Designing a nanobody against an Actinomycetota cytoplasmic protein

The target is a cytoplasmic protein from Actinomycetota, or possibly one domain of it. Its site consists mostly of beta strands, which offer backbone hydrogen bonds and a mix of nonpolar and polar side chains. Every structure and binding effect described here is computed rather than measured.

Target sequence: MGRNDASSMGCTPNGSESTMTADDPLVTDPGHYRLLWENEHVRVLDYSDEPGDQTHPHHHPDSVMVTLTSFERQLTAGDRTAQVALDAGTAVWLAAQEHSGRNTGTTPTHTILIELKEATDTGVPTSVLGPSH

Starting nanobody: ELQLVESGGGLVQAGGSLTVSCAASGRTISDYPMAWSRQAPGKERELVAGILRNGSTLYADTVKGRFTISRDNAKNTLYLQMNSLKPEDTAMYYCAATKPAIDIFSDDFDYWGQGTQVTVSG

Folding the sequences together gives this model.
């Protein structure tokens, strides 16, 4: 009875820590991206598809991608396109970007994407000493 | 200290083939993600092909199906086999290696060779 009801006196928590925008992969490609878990530092997504599948353009922040299967994909970011053939157990850096991808191989894609978050507060304690310029 | 020296460039007719090589010394190439980048006159340098420690590969779409990156760990040498060459493939070709992380669309590498010229005449 008195749990969150009693503490709802005008302080509204942020309803979603990962406020999803229209280019968020969970919005653009919900059949391929699933949220595994999230905290204040990272959001961890599971991605899967089958040969021939492709995504809409979507945005990732700075991320680490870890492959769980071997696959071939065509990746497109802006006017640049690359063909990648990655073996299972590969970890790669993915700088913040908007991209789309298509499975061009004969095996499923399965990856874990670890999206990095900006620090919300610096955590640096304010040490106030008298004025000193 | 990894050192990289390219060789095998030259003049080739359009439609022809050429293999360029990158001999490495000081370190074992199997420890590094490696790549071939190229720079045509008046153009920015671009990543052409990459190979990760586990053998995973990446190719720019402009060379896909025509170029093959490979390495021979016993000879400590990286290769780029170039087939169906076009005049737009004319460039200085650089061998490169990076620390363990690689960005799929970046050509920011820690170690570079001095390059070998490939000229495709039509």
């Amino acid at each position: 009875m008195g749990r969150n009801d009693a503490s709802s006196m005008g302080c509204t928590p942020n309803g979603s820590e990962s406020t999803m925008t229209a280019d968020d992969p969970l919005v653009t490609d919900p059949g391929h991206y699933r949220l595994l878990w999230e905290n204040e530092h990272v959001r961890v997504l599971d991605y899967s598809d089958e040969p021939g599948d492709q995504t809409h353009p979507h945005h990732h922040p700075d991320s680490v991608m870890v492959t769980l299967t071997s696959f071939e994909r065509q990746l497109t970011a802006g006017d640049r396109t690359a063909q990648v053939a990655l073996d299972a157990g590969t970890a790669v850096w993915l700088a913040a970007q908007e991209h789309s991808g298509r499975n061009t191989g004969t095996t499923p894609t399965h990856t874990i994407l670890i999206e990095l978050k900006e620090a919300t507060d610096t955590g640096v304690p304010t040490s106030v000493l008298g004025p000193s310029h | 200290e990894l050192q990289l020296v390219e060789s095998g460039g030259g003049l080739v007719q359009a439609g022809g083939s050429l293999t360029v090589s990158c001999a490495a010394s000081g370190r074992t190439i199997s420890d590094y993600p490696m790549a071939w980048s190229r720079q045509a006159p008046g153009k920015e340098r671009e990543l052409v092909a990459g190979i990760l420690r586990n053998g995973s590969t990446l190719y720019a779409d402009t060379v896909k199906g025509r170029f093959t990156i490979s390495r021979d760990n016993a000879k400590n040498t990286l290769y780029l086999q170039m087939n169906s060459l076009k005049p737009e493939d004319t460039a200085m070709y650089y061998c490169a290696a990076t620390k363990p992380a690689i960005d799929i669309f970046s050509d920011d590498f820690d170690y570079w060779g001095q390059g070998t010229q490939v000229t495709v005449s039509g």

Numbering runs sequentially along each chain, without an antibody scheme. Initially, binder Thr57 and Tyr59 in CDR2 and Asp61 in the framework pair backbones with target Ala85, Gln83 and Thr81, while CDR3 rests against target Leu75, Trp93 and Gln97. Each step makes substitutions in the template, the best binder so far.

1. Problem: Is I102L a favourable change for binding? Solution: It is predicted to be neutral, and the template stays. Binder Ile102 shares a backbone hydrogen bond with target Trp93, whereas leucine only grazes target Val92 and Trp93. That bond therefore seems dispensable here.

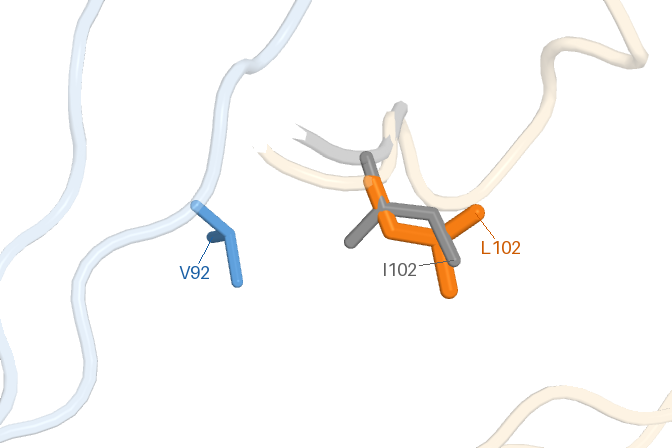
I102L beside target Val92, with the old side chain gray, the new one orange and the target blue. Dashes in these pictures mark polar contacts in a single prediction; the discussion ignores those that don't recur across predictions.

2. Problem: Would G55Y+I102W+D103F tighten or loosen the grip on the target? Solution: Loosen it greatly, by prediction, so the template is retained. Binder Gly55 has no lasting contact, while Ile102 and Asp103 both meet target Trp93. The variant cannot be placed reliably on the target. Three new aromatic rings may crowd the site, but none can be blamed individually.

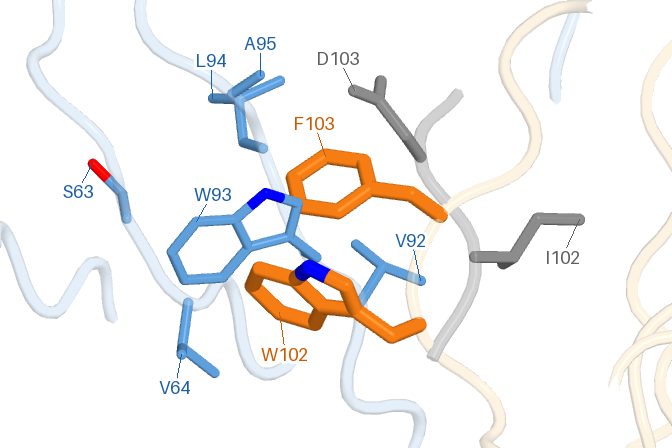
I102W+D103F laid onto the template's pose, near target Val92, Trp93 and Leu94.

3. Problem: If the template acquires S56K+L58E+I104V, which way does binding move? Solution: Far downward in the prediction, and the set is dropped. Binder Ser56 lies against target Leu86 and bonds to the Asp87 backbone, binder Leu58 covers target Val84, and binder Ile104 makes only light contact. No dependable arrangement emerges afterwards, perhaps because two new charges would face nonpolar side chains.

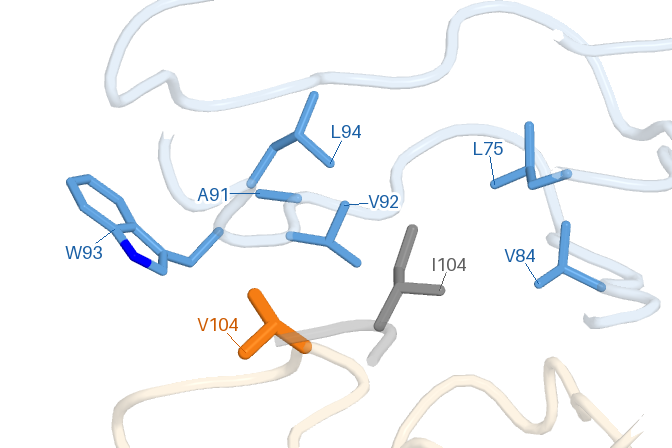
I104V laid onto the template's pose, among target Leu75, Val84, Val92 and Leu94.

4. Problem: Would L52I+L58F+Y59N hurt the binder's grip? Solution: Yes, predicted binding weakens sharply, and the template stands. Beforehand, binder Leu52 skims target Leu86, Thr90 and Val92, while binder Leu58 and Tyr59 meet target Val84 and the Gln83 backbone. The variant's position is uncertain, so its contacts cannot identify the cause.

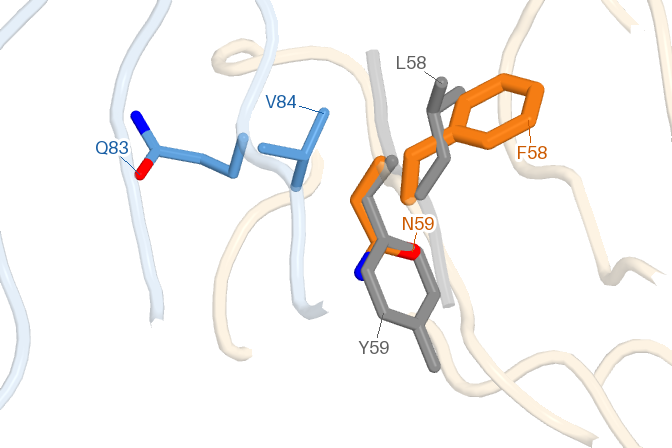
L58F+Y59N beside target Gln83 and Val84.

5. Problem: After L58I+Y59N+I102E, does the binder bind more or less avidly? Solution: More avidly, as modelled, and this becomes the template. Binder Ile58 still covers target Val84, and binder Asn59 keeps the backbone bond to target Gln83, which needs no particular side chain. Binder Glu102 only brushes target Val92 and Trp93, without the earlier backbone bond. These contacts do not explain the gain, though Y59N, also present in step 4, is evidently tolerable here.

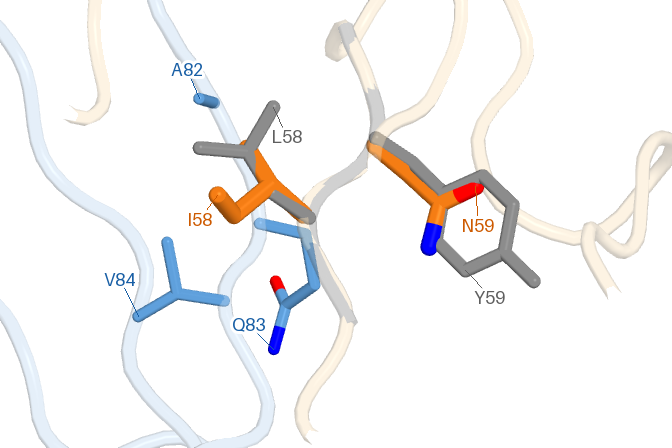
L58I+Y59N along target Ala82, Gln83 and Val84.

6. Problem: Is N54S+A101S+F105W favourable for binding? Solution: No, it is predicted to be very unfavourable and is set aside. In the template, Asn54 hydrogen-bonds to target Thr90, Ala101 grazes target Trp93, and Phe105 now rests on target Leu75 and Arg80, bonding to the latter through its backbone. The variant has no reliable placement. Serine may fall short of its partner, or tryptophan may be too bulky.

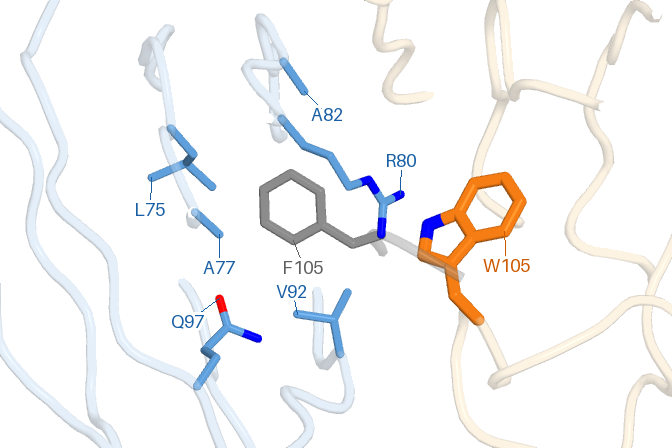
F105W laid onto the template's pose, near target Leu75, Ala77, Arg80 and Ala82.

7. Problem: Would I58W+N59T+A101Y tighten or loosen the grip? Solution: The computed grip loosens severely, leaving the template unchanged. The three original binder residues meet target Val84, the Gln83 backbone and, faintly, Trp93. With no trustworthy complex for the variant, crowding by the two large rings is only a possible explanation.

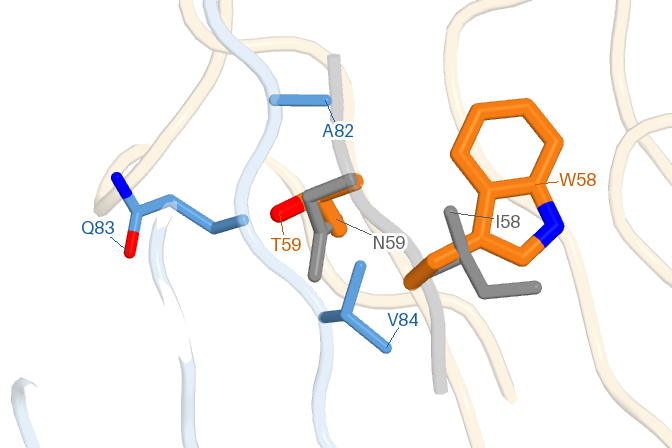
I58W+N59T beside target Ala82, Gln83 and Val84.

8. Problem: Suppose the template acquires A101S alone: where does binding go? Solution: Downward, by prediction, so alanine stays. Binder Ala101 lightly touches target Trp93, whereas serine holds no steady contact. Its hydroxyl may prefer water or disturb the loop. The loss is smaller than in step 6, suggesting that the other substitutions there add harm.

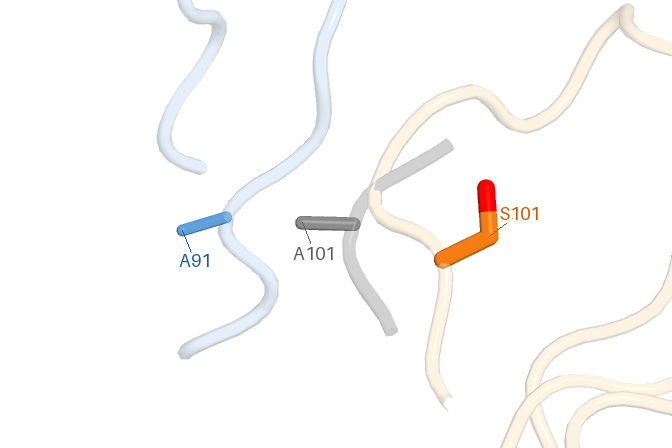
A101S near target Ala91.

9. Problem: Would N54T hurt the grip on the target? Solution: Yes, modelled binding becomes far weaker, and asparagine is kept. Binder Asn54 hydrogen-bonds to target Thr90, and this single substitution leaves no convincing bound arrangement. Threonine is also polar, but being shorter and branched it may miss that bond or strain the CDR2 loop.

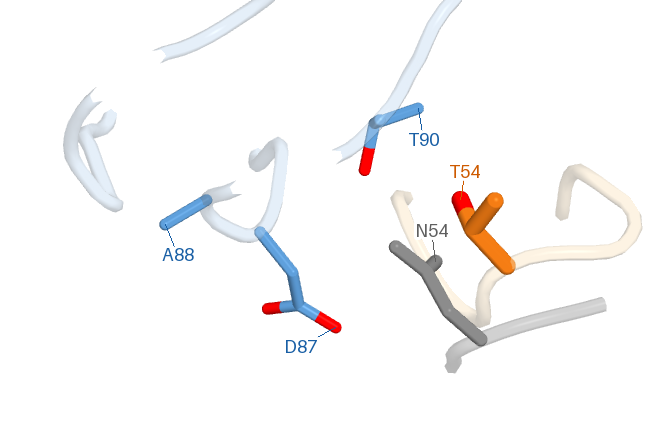
N54T near target Asp87, Ala88 and Thr90.

10. Problem: After T57W, is binding more or less avid? Solution: More avid, the prediction says, and Trp57 joins the template. Like threonine, it pairs backbones with target Ala85, but it also lies against target Gln83 and Ala85. Binder Ile58 gains contact with target Ala82 as well. The broad ring probably helps by covering more of the strand while preserving the pairing.

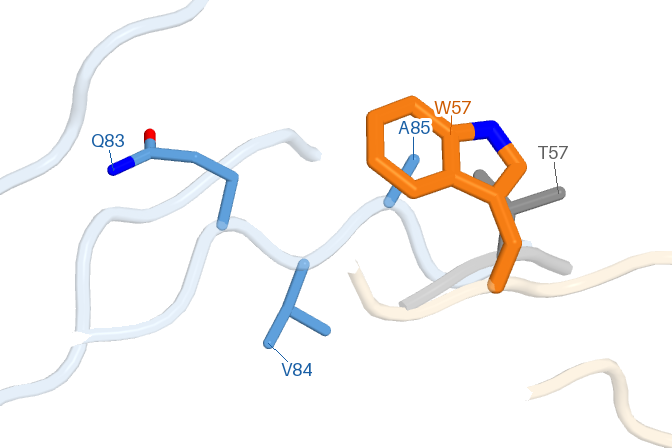
T57W beside target Gln83, Val84 and Ala85.

11. Problem: Could N54Q+S56W+N59Y be called a favourable change? Solution: No, the computed effect is strongly unfavourable, and the template holds. Binder Asn54, Ser56 and Asn59 bond to target Thr90 and the Asp87 and Gln83 backbones, respectively, but the variant cannot be positioned with confidence. Since the starting binder accommodates Tyr59, the longer glutamine or bulky tryptophan is the likelier cause.

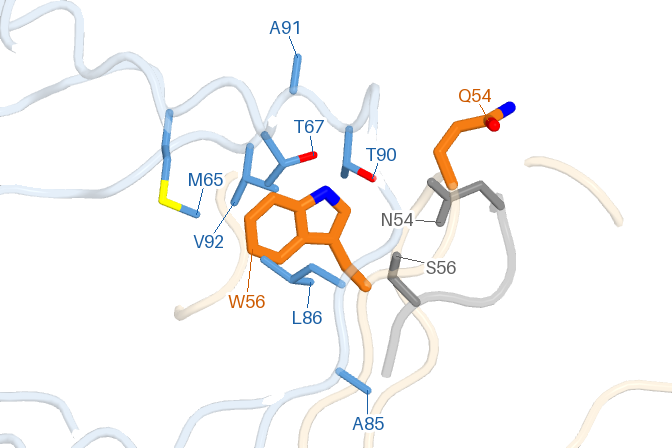
N54Q+S56W laid onto the template's pose, near target Ala85, Leu86, Thr90 and Val92.

12. Problem: Does S56H+I58A+D103T tighten or loosen the hold? Solution: It is expected to loosen it greatly and is discarded. In the template, Ser56 meets target Leu86 and Asp87, Ile58 covers target Ala82 and Val84, and Asp103 leans on target Trp93. The new contacts are unresolved. Histidine may crowd the serine's place, and alanine may leave a gap over the valine.

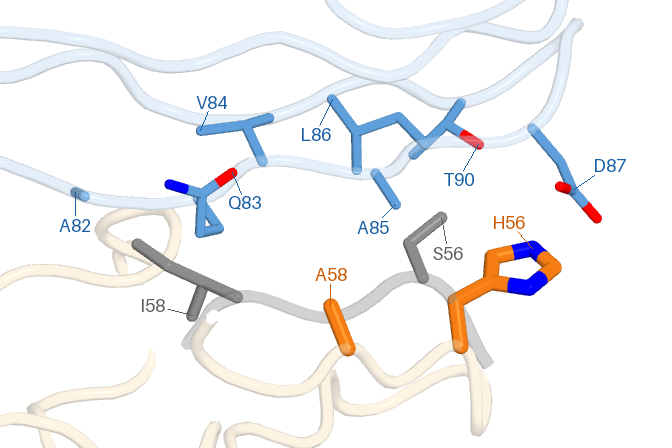
S56H+I58A near target Ala82, Val84, Leu86 and Asp87.

13. Problem: If the template takes on I58F+N59Y+E102I, which way does binding move? Solution: Probably nowhere; predicted binding stays about level, and the template remains. Binder Phe58 keeps target Val84 but loses Ala82, binder Tyr59 keeps the backbone pairing, and binder Ile102 lacks the backbone bond that Glu102 by now makes to target Trp93. Possibly in compensation, binder Asp103 bonds to the target Ala95 backbone, while binder Ile104 and Phe105 gain packing against target Val84 and Ala77.

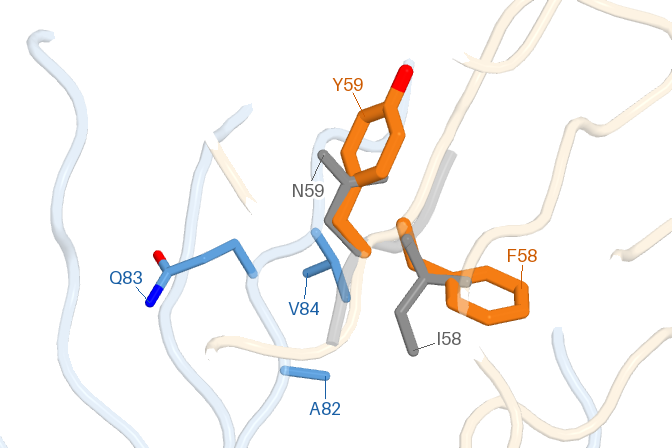
I58F+N59Y along target Ala82, Gln83 and Val84.

14. Problem: Would P100G+D103M+D107W hurt the grip? Solution: No, it greatly improves predicted binding and becomes the template. Binder Met103 replaces aspartate against target Trp93, plausibly a better partner for an aromatic ring. Binder positions 100 and 107 have no persistent contact before or after, but may influence loop shape. Binder Ile104 and Phe105 gain packing against target Leu75 and Ala77, although binder Ile58 loses target Ala82 and binder Lys64 nears the similarly charged target Arg102. No single substitution can take the credit.

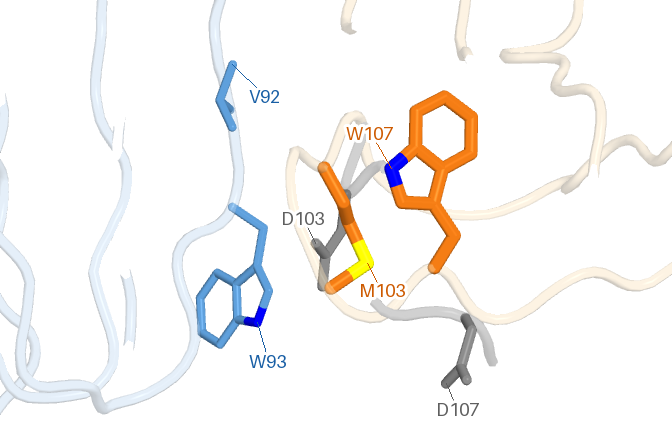
D103M+D107W with target Val92 and Trp93.

15. Problem: After S56T+I58H+F105M, does the binder hold on more or less avidly? Solution: Much less avidly, as computed, so the template is kept. Binder Ser56 meets target Leu86 and Asp87, binder Ile58 covers target Val84, and binder Phe105 spans target Leu75, Ala77, Arg80 and Ala82. The variant yields no credible complex. Added branching, a polar ring beside valine or the loss of a flat aromatic face could each contribute.

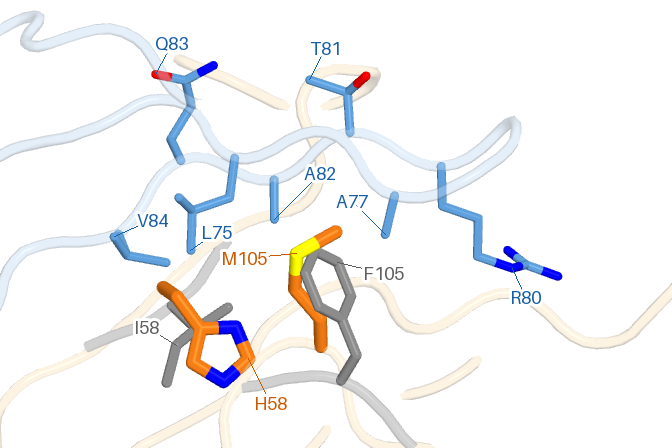
I58H+F105M near target Leu75, Ala77, Arg80, Ala82 and Val84.

The best design comes from step 14 and carries T57W+L58I+Y59N+P100G+I102E+D103M+D107W. It is predicted to bind far better than the start, with a confidently modelled interface.

Final sequence: ELQLVESGGGLVQAGGSLTVSCAASGRTISDYPMAWSRQAPGKERELVAGILRNGSWINADTVKGRFTISRDNAKNTLYLQMNSLKPEDTAMYYCAATKGAEMIFSWDFDYWGQGTQVTVSG

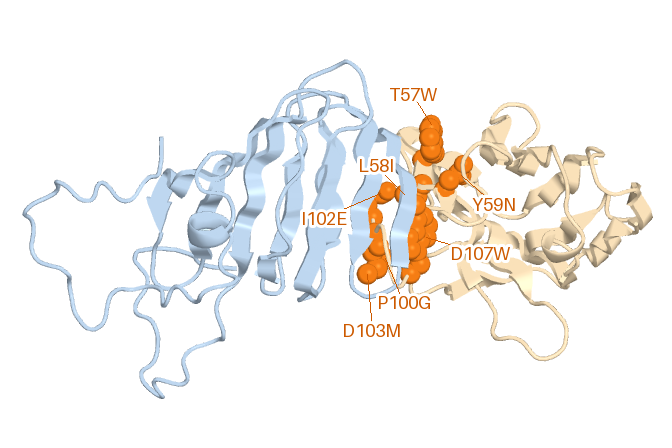
The final complex, with the target pale blue, the binder pale orange and side chains that differ from the start as orange spheres.

The predictions favour a binder that pairs its backbone at positions 57, 59 and 61 with target Ala85, Gln83 and Thr81. Tryptophan at binder position 57 is the only gain isolated by a single substitution. Position 58 suits a nonpolar side chain over target Val84, with isoleucine, leucine and, in one setting, phenylalanine accepted, while position 59 takes asparagine or tyrosine. Binder Asn54 is best kept for target Thr90. Small, polar Ser56 also seems worth keeping beside target Leu86 and Asp87, though it is only ever replaced in combinations.

In CDR3, the predictions favour mostly nonpolar cover: Met103 on target Trp93, Ile104 on target Leu75 and Val92, and Phe105 across target Leu75, Ala77, Arg80 and Ala82, with binder Ser106 hydrogen-bonding to that arginine. Binder Met103 is supported only together with Gly100 and Trp107, and position 102 tolerates isoleucine, leucine or glutamate. The clearest substitutions to avoid are N54T and A101S. Combinations that replace binder Phe105, or put glutamate, histidine, alanine or tryptophan at position 58, also fare poorly in the predictions.